# Substitutions in a minibinder against a RimI-like acetylase

Target, a ribosomal protein S18 acetylase RimI-like enzyme from Hyphomicrobiales: MPTLNRERGAEVEQNSQIGPAGPDDFPAIRALCNGFLDWCRSRYGENAWFVDRYYTPEQWASLLNSLPRIHAAPDGEILVARLDGKVVGCVMMQRIDKHTCEMKRMFIGPEGRGLGLGRRLAETLVRVAAERGYTTMRLDTGRNHDEALRLYRSLGFMEITPYYEAPPELRNHLVFMEASLAA

Starting binder, 67 residues: DREEYARRLLQIPYGEPPEAGEELAEAIRRGDKEAMREAYERLRRDPSLFPQQKGYLKALFKELMEA

Structure prediction before any mutation:
């Protein structure tokens, strides 16, 4: 980490941007979400049938078409990471209640990996959520997603008891976390 | 606050809210507990809901009926 190649890190920051999604970004956002499903299938191996069972093609297509509404500002947000103008990552926010929001759908495509963009997306979303008046951000992630867990802990997220009733088949595979957004 | 519960309910949909979701939101706003239970039973069985959405719905409805 001390050998992060500060010149390279600074160059990536200059060549990349984090900001709200616009209407033209949604084809790329849908591709990132589909890439997430493919990644899940590969990660679970012989248990990949869980992914296909909970994400039928029809439900998934309907969800992808609904993202602009589900995560609409000001209650929500969709952020994209651009590298040289191309969308290579996303993260989304959804309102849970007047004080609490949820980080969802954090995904970095192959071209954006290894460049710290996931951290920048998460940091930006936390800042946006605080500006919107939320005092708590929650998330759930896979217990075997070691890189994501390390990132979230470094941002002040701590494991909590579940805030929704997970399906029985997934109950032991999920970690629920939250961070305080108060200064 | 019944309006806040109705808002939270409608913010967990996928695509267009299903008819039972709108019915539940309206029942919540009226405070009609029987209509709420009937709409909830239809909504939780809707095959278009993701398992996570069913989990959110169940937790929300439990909180609501205990309030």
């Amino acid at each position: 980490m001390p050998t992060l190649n500060r010149e390279r890190g600074a160059e990536v920051e200059q060549n990349s941007q984090i900001g709200p999604a616009g209407p033209d970004d949604f084809p790329a956002i849908r591709a990132l979400c589909n890439g997430f499903l493919d990644w899940c299938r590969s990660r679970y191996g012989e248990n990949a049938w869980f992914v296909d069972r909970y994400y039928t093609p029809e439900q998934w297509a309907s969800l992808l078409n609904s993202l602009p509404r589900i995560h609409a500002a000001p209650d929500g947000e969709i952020l994209v990471a651009r590298l040289d103008g191309k969308v290579v990552g996303c993260v989304m926010m959804q309102r849970i209640d007047k004080h609490t929001c949820e980080m969802k759908r954090m995904f970095i495509g192959p071209e954006g990996r290894g460049l710290g963009l996931g951290r920048r997306l998460a940091e930006t979303l936390v800042r946006v959520a605080a500006e919107r008046g939320y005092t708590t951000m929650r998330l759930d992630t896979g217990r075997n997603h070691d890189e994501a867990l390390r990132l979230y802990r470094s941002l002040g997220f701590m494991e909590i008891t579940p805030y929704y009733e997970a399906p029985p088949e997934l109950r032991n595979h999920l970690v629920f976390m939250e961070a305080s957004l108060a200064a | 606050d019944r309006e806040e519960y109705a808002r939270r309910l409608l913010q967990i949909p996928y695509g267009e809210p299903p008819e039972a979701g709108e019915e539940l939101a309206e029942a919540i706003r009226r405070g009609d507990k029987e209509a709420m239970r009937e709409a909830y039973e239809r909504l939780r069985r809707d095959p278009s809901l993701f398992p996570q959405q069913k989990g959110y719905l169940k937790a929300l409805f439990k909180e609501l009926m205990e309030a």

The target site comprised a helical stretch from Tyr54 to Ile70, nearby Asp75, strands bearing Gln94 to Asp97, Glu102 and Lys104, and a loop around Tyr164. The binder approached it with its first and fourth helices and two loops. All structures and binding effects described here were computed, not measured.

## 1. Position 12

With leucine in place of Ile12, the binder was predicted to bind about as tightly as the starting design. This first-helix position went from grazing target Gln94 to forming a backbone hydrogen bond with it, without evident benefit. Isoleucine was retained.

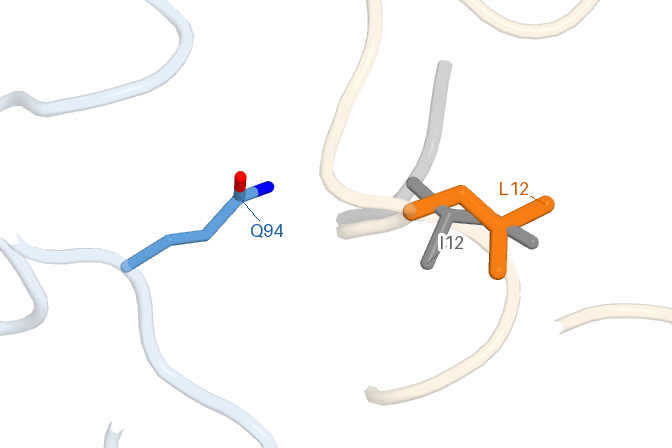
Leucine (orange) in place of Ile12 (gray), with target Gln94 (blue). Only one of the repeated predictions is pictured each time, with dashes for its possible hydrogen bonds; the description keeps to bonds found in a majority of the models.

## 2. Position 14

Glycine in place of Tyr14 made little difference to predicted binding and was not kept. The loop tyrosine had only brushed target Ser66 and Arg69, and glycine brushed Arg69 and Ile70, suggesting that the ring contributed little in this pose.

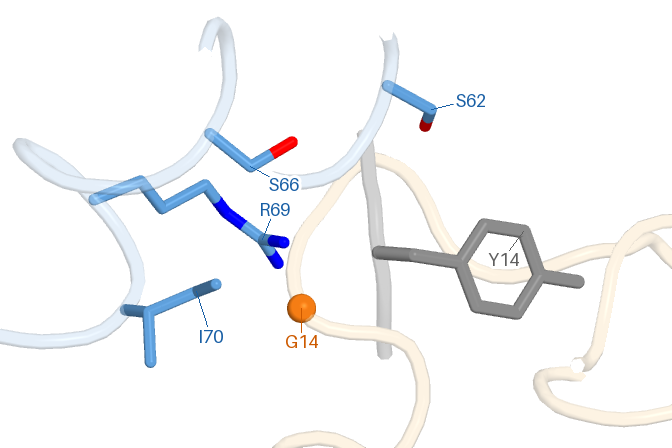
Glycine in place of Tyr14, with target Ser62, Ser66, Arg69 and Ile70.

## 3. Positions 10 and 52

With isoleucine in place of Leu10 and glutamate in place of Gln52, predicted binding was greatly reduced. Leu10, in the first helix, had made no steady target contact, whereas Gln52, in the fourth, had lain against target Tyr164 and hydrogen-bonded to it. The mutant could not be placed reliably, leaving the cause unresolved, and was discarded.

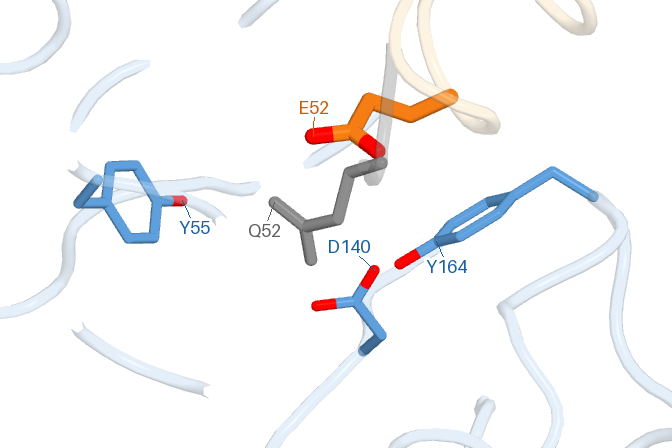
Glutamate in place of Gln52, with target Tyr55, Asp140 and Tyr164.

## 4. Positions 49 and 59

Arginine in place of Leu49 and glutamine in place of Ala59 gave a computed interface far worse than the starting one. The loop backbone at Leu49 had hydrogen-bonded to target Gln59, and the binder's fourth-helix Ala59 had lightly touched target Tyr163 and Tyr164. Either longer polar side chain may have fitted poorly, but no dependable pose emerged to show this. Neither was kept.

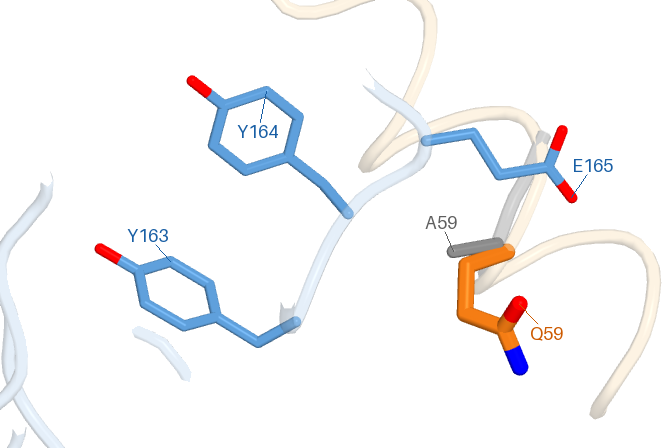
Glutamine in place of Ala59, overlaid on the earlier pose, with target Tyr163, Tyr164 and Glu165.

## 5. Positions 22 and 52

With arginine in place of Glu22 and glutamate in place of Gln52, predicted binding went up, and this became the best design so far. Position 22, in the second helix, had no steady target contact before or after. Glu52 still lay against target Tyr164 but lacked the glutamine's hydrogen bond. The pose shifted: binder Arg8 gained a salt bridge to target Asp75, while binder Glu4 lost one to target Arg95.

Rearranged charge pairing may explain the gain, though neither substitution was tested alone. Because Glu52 was accommodated here, the loss in mutant 3 probably involved Ile10.

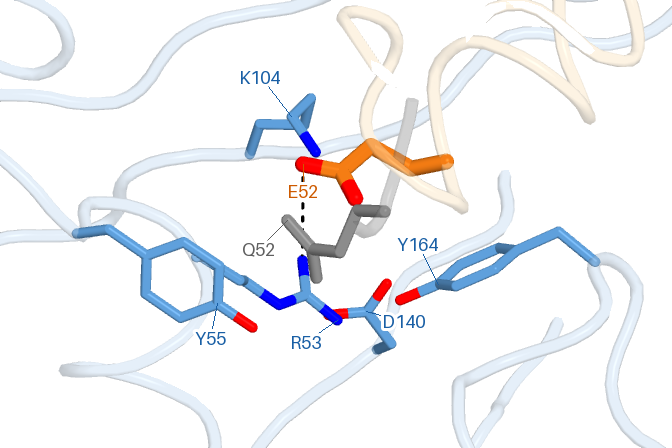
Glutamate in place of Gln52, with target Tyr55, Lys104, Asp140 and Tyr164.

## 6. Position 50

The form with methionine in place of Phe50 gripped the target more tightly in the prediction and was carried forward. In the shifted pose, the loop phenylalanine had rested on target Tyr54; methionine reached both Tyr54 and Tyr55. A flexible hydrophobic chain plausibly followed these aromatic surfaces better than a rigid ring.

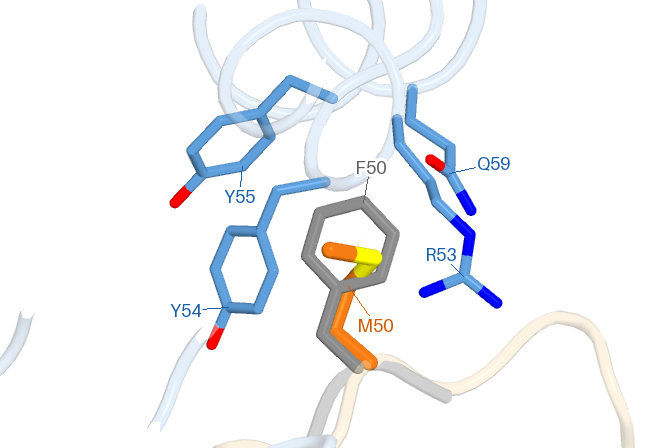
Methionine in place of Phe50, with target Tyr54, Tyr55 and Gln59.

## 7. Positions 10 and 12

With phenylalanine in place of Leu10 and alanine in place of Ile12, the modelled binder appeared to bind far less tightly. The backbone of Leu10 had by now acquired a hydrogen bond to target Arg69, which Phe10 only grazed. Binder Gln11 also lost its bond to the backbone of that arginine, and binder Arg7 its salt bridge to target Asp75. Position 12 stayed marginal. Together the substitutions seemed to unseat the first helix, and both were dropped.

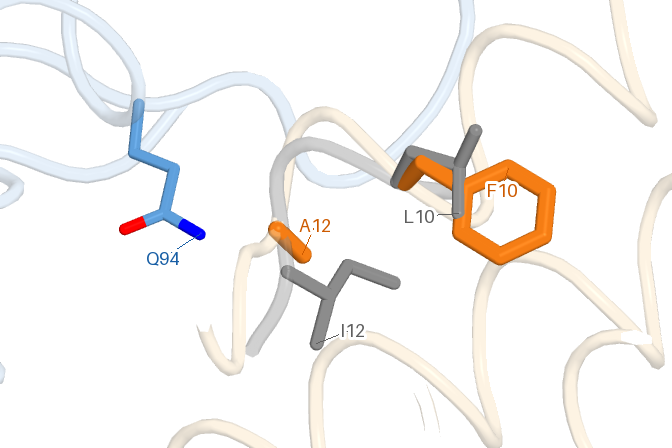
Phenylalanine in place of Leu10 and alanine in place of Ile12, with target Gln94.

## 8. Positions 15 and 50

Serine in place of Gly15 and glutamine in place of Met50 made predicted binding much weaker, and neither was kept. Glycine's backbone hydrogen bonds to target Ser66 and Arg69 gave way to glancing contacts, perhaps because a side chain hindered the loop's close approach. Gln50 lay against target Tyr54 and bonded to its backbone but lost the packing with Tyr55. Either change could have been responsible.

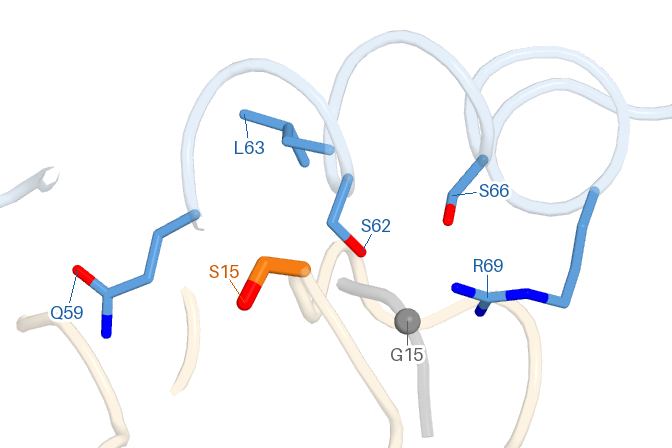
Serine in place of Gly15, with target Ser62, Ser66 and Arg69.

## 9. Position 13

With glutamate in place of Pro13, predicted binding was essentially unchanged, so proline stayed. This loop position bonded to target Arg69 through its backbone in both designs, and the added negative charge formed no salt bridge.

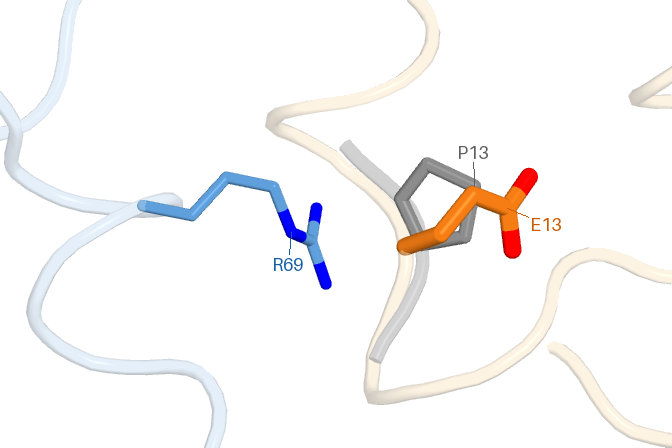
Glutamate in place of Pro13, with target Arg69.

## 10. Positions 15 and 56

Glutamine in place of Gly15 and leucine in place of Tyr56 gave a computed interface far worse than that of the best design so far. Tyr56, in the fourth helix, had hydrogen-bonded to target Gln94, Glu102 and Lys104 while lying against Ile96. Leucine, lacking both ring and hydroxyl, kept only the Ile96 contact.

Gln15 engaged target Gln59 and Ser62 instead of Ser66 and Arg69, and binder Tyr14 lost its packing against target Ser62 and Leu63. With both regions disturbed, the cost could not be apportioned. The mutant was discarded.

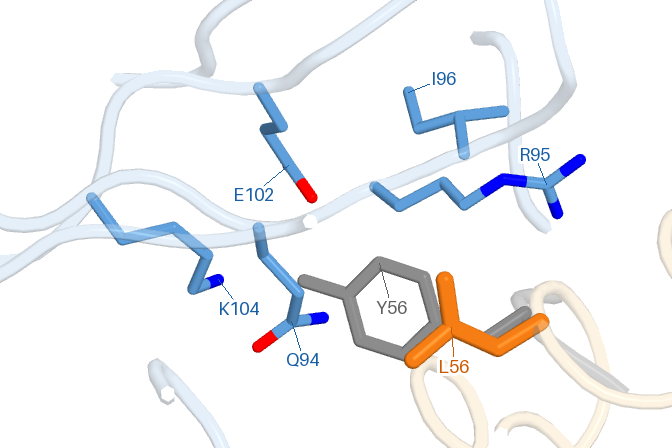
Leucine in place of Tyr56, with target Gln94, Ile96, Glu102 and Lys104.

## 11. Position 8

With methionine in place of Arg8, predicted binding went down sharply, and arginine was retained. Methionine lay against target Asp75 and Arg95 but could not reproduce the salt bridge to Asp75. That first-helix charge pair apparently outweighed any repulsion from target Arg95. Farther away, binder Ala59 lost its packing with target Ile96, and binder Tyr56 its bond to target Gln94.

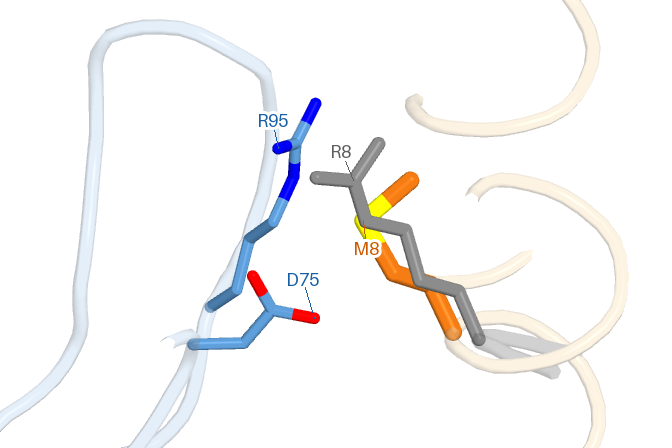
Methionine in place of Arg8, with target Asp75 and Arg95.

## 12. Positions 48 and 63

The form with lysine in place of Ser48 and tyrosine in place of Glu63 was predicted to grip far less tightly and was set aside. The loop serine had only skimmed target Gln59. Glu63, in the fourth helix, had formed a salt bridge with target Arg95, lain against Asp97 and bonded to the Lys98 backbone. Losing this carboxylate was a plausible cause, but the substitutions were not separated and the mutant had no reliable pose.

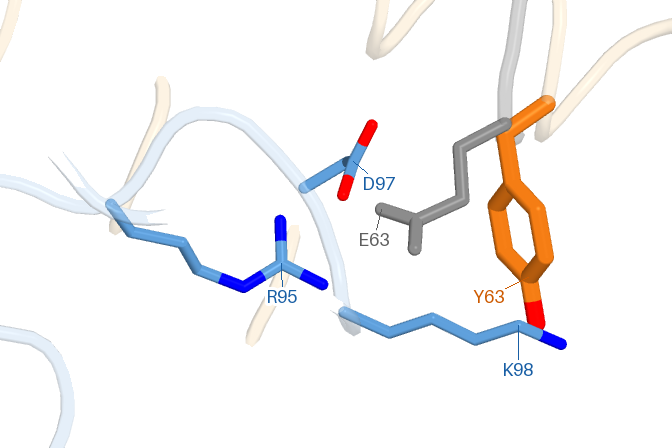
Tyrosine in place of Glu63, overlaid on the earlier pose, with target Arg95, Asp97 and Lys98.

## 13. Position 55

With alanine in place of Gly55, the modelled binder appeared to bind about as tightly, and glycine stayed. The new methyl group in the fourth helix met target Tyr164, while binder Tyr56 lost its hydrogen bond to target Gln94. The two effects may have cancelled.

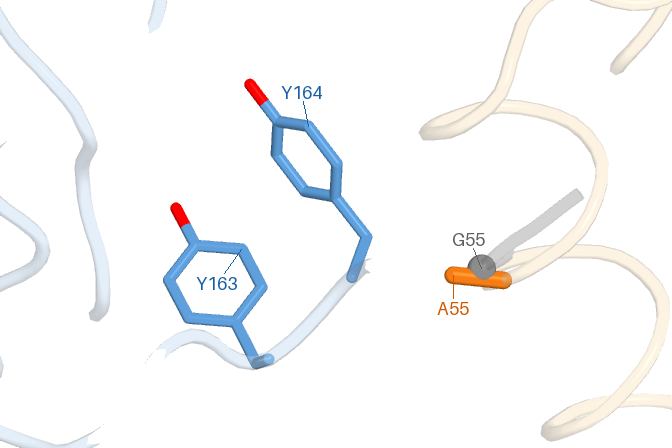
Alanine in place of Gly55, with target Tyr163 and Tyr164.

## 14. Position 13

Phenylalanine in place of Pro13 made predicted binding stronger and was carried forward. Like proline and glutamate, it bonded to target Arg69 through its backbone, so its own contacts did not explain the gain. Binder Ser48 gained a backbone hydrogen bond to target Gln59, and binder Pro51 exchanged target Pro167 for Ala166, suggesting an indirect adjustment of the fit.

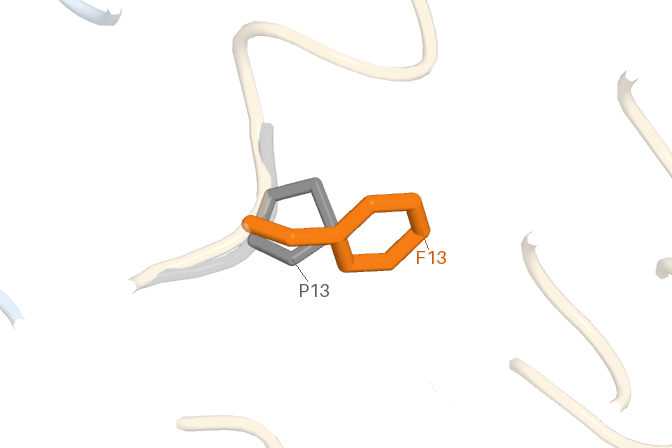
Phenylalanine in place of Pro13, with no target residue near enough to draw.

## 15. Position 48

With glutamine in place of Ser48, predicted binding was about the same, and serine was retained. The backbone bond to target Gln59 survived the change of side chain. Binder Tyr56 lost its packing with target Glu102 and its bond to Lys104 without evident cost.

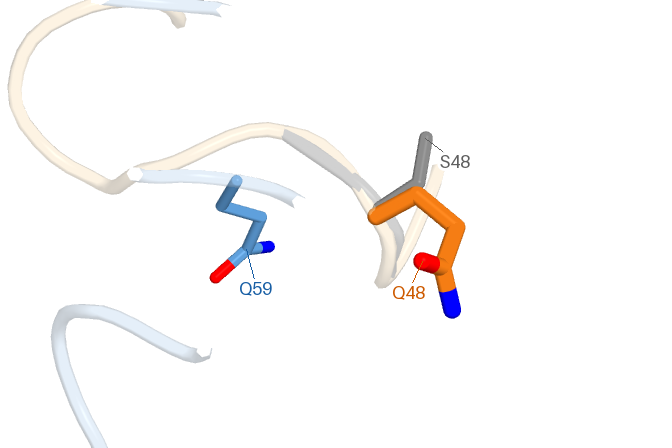
Glutamine in place of Ser48, with target Gln59.

## 16. Positions 13 and 52

Methionine in place of Phe13 and tryptophan in place of Glu52 gave a computed interface roughly equal to that of the best design so far, and neither was adopted. Met13 preserved the backbone bond to target Arg69. Glu52 had by now formed a salt bridge with target Lys104, while sitting near the like-charged Asp140. Tryptophan gave up both, kept target Tyr164 and added packing with Tyr54 and Tyr55, possibly an even trade of charge pairing for aromatic contact.

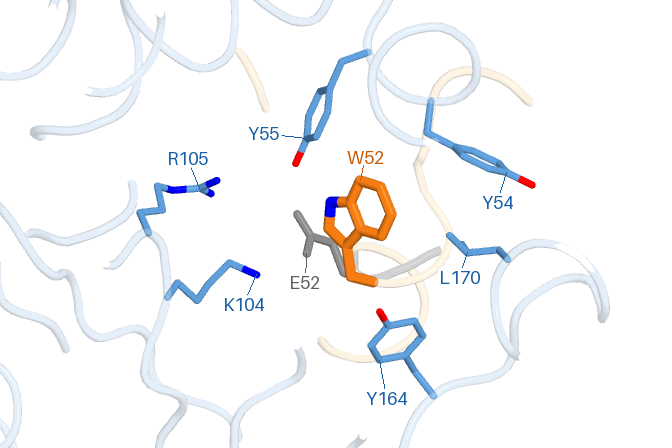
Tryptophan in place of Glu52, with target Tyr54, Tyr55, Lys104 and Tyr164.

## Final design and what the predictions favor

Mutant 14 was the best overall, carrying Phe13, Arg22, Met50 and Glu52. It had a confidently modelled interface and was predicted to bind far better than the starting design.

Final sequence: DREEYARRLLQIFYGEPPEAGRELAEAIRRGDKEAMREAYERLRRDPSLMPEQKGYLKALFKELMEA

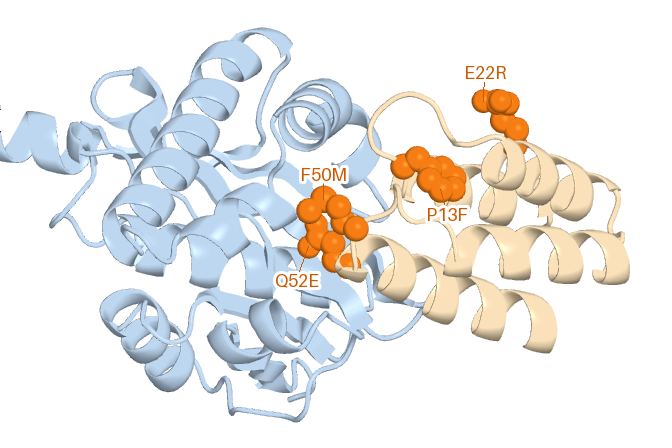
The final complex, with the target pale blue, the binder pale orange and the substituted side chains as orange spheres.

The predictions favored complementary charges on the binder's helices: Arg7 and Arg8 against target Asp75, and Glu63 against target Arg95. Among these, only Arg8 was tested alone. They also favored flexible, hydrophobic methionine at binder position 50, against target Tyr54 and Tyr55, and phenylalanine over proline at 13.

Paired substitutions gave less certain support for leucine at 10 and glycine at 15, whose backbones held target Arg69, and for tyrosine at 56, which offered both packing and hydrogen bonds to the target strands. Position 52, against target Tyr164, accommodated glutamate or, alongside Met13, tryptophan. The predictions argued against removing the charges at 8 and 63, reshaping Leu10, adding a side chain at 15 or making position 56 purely aliphatic.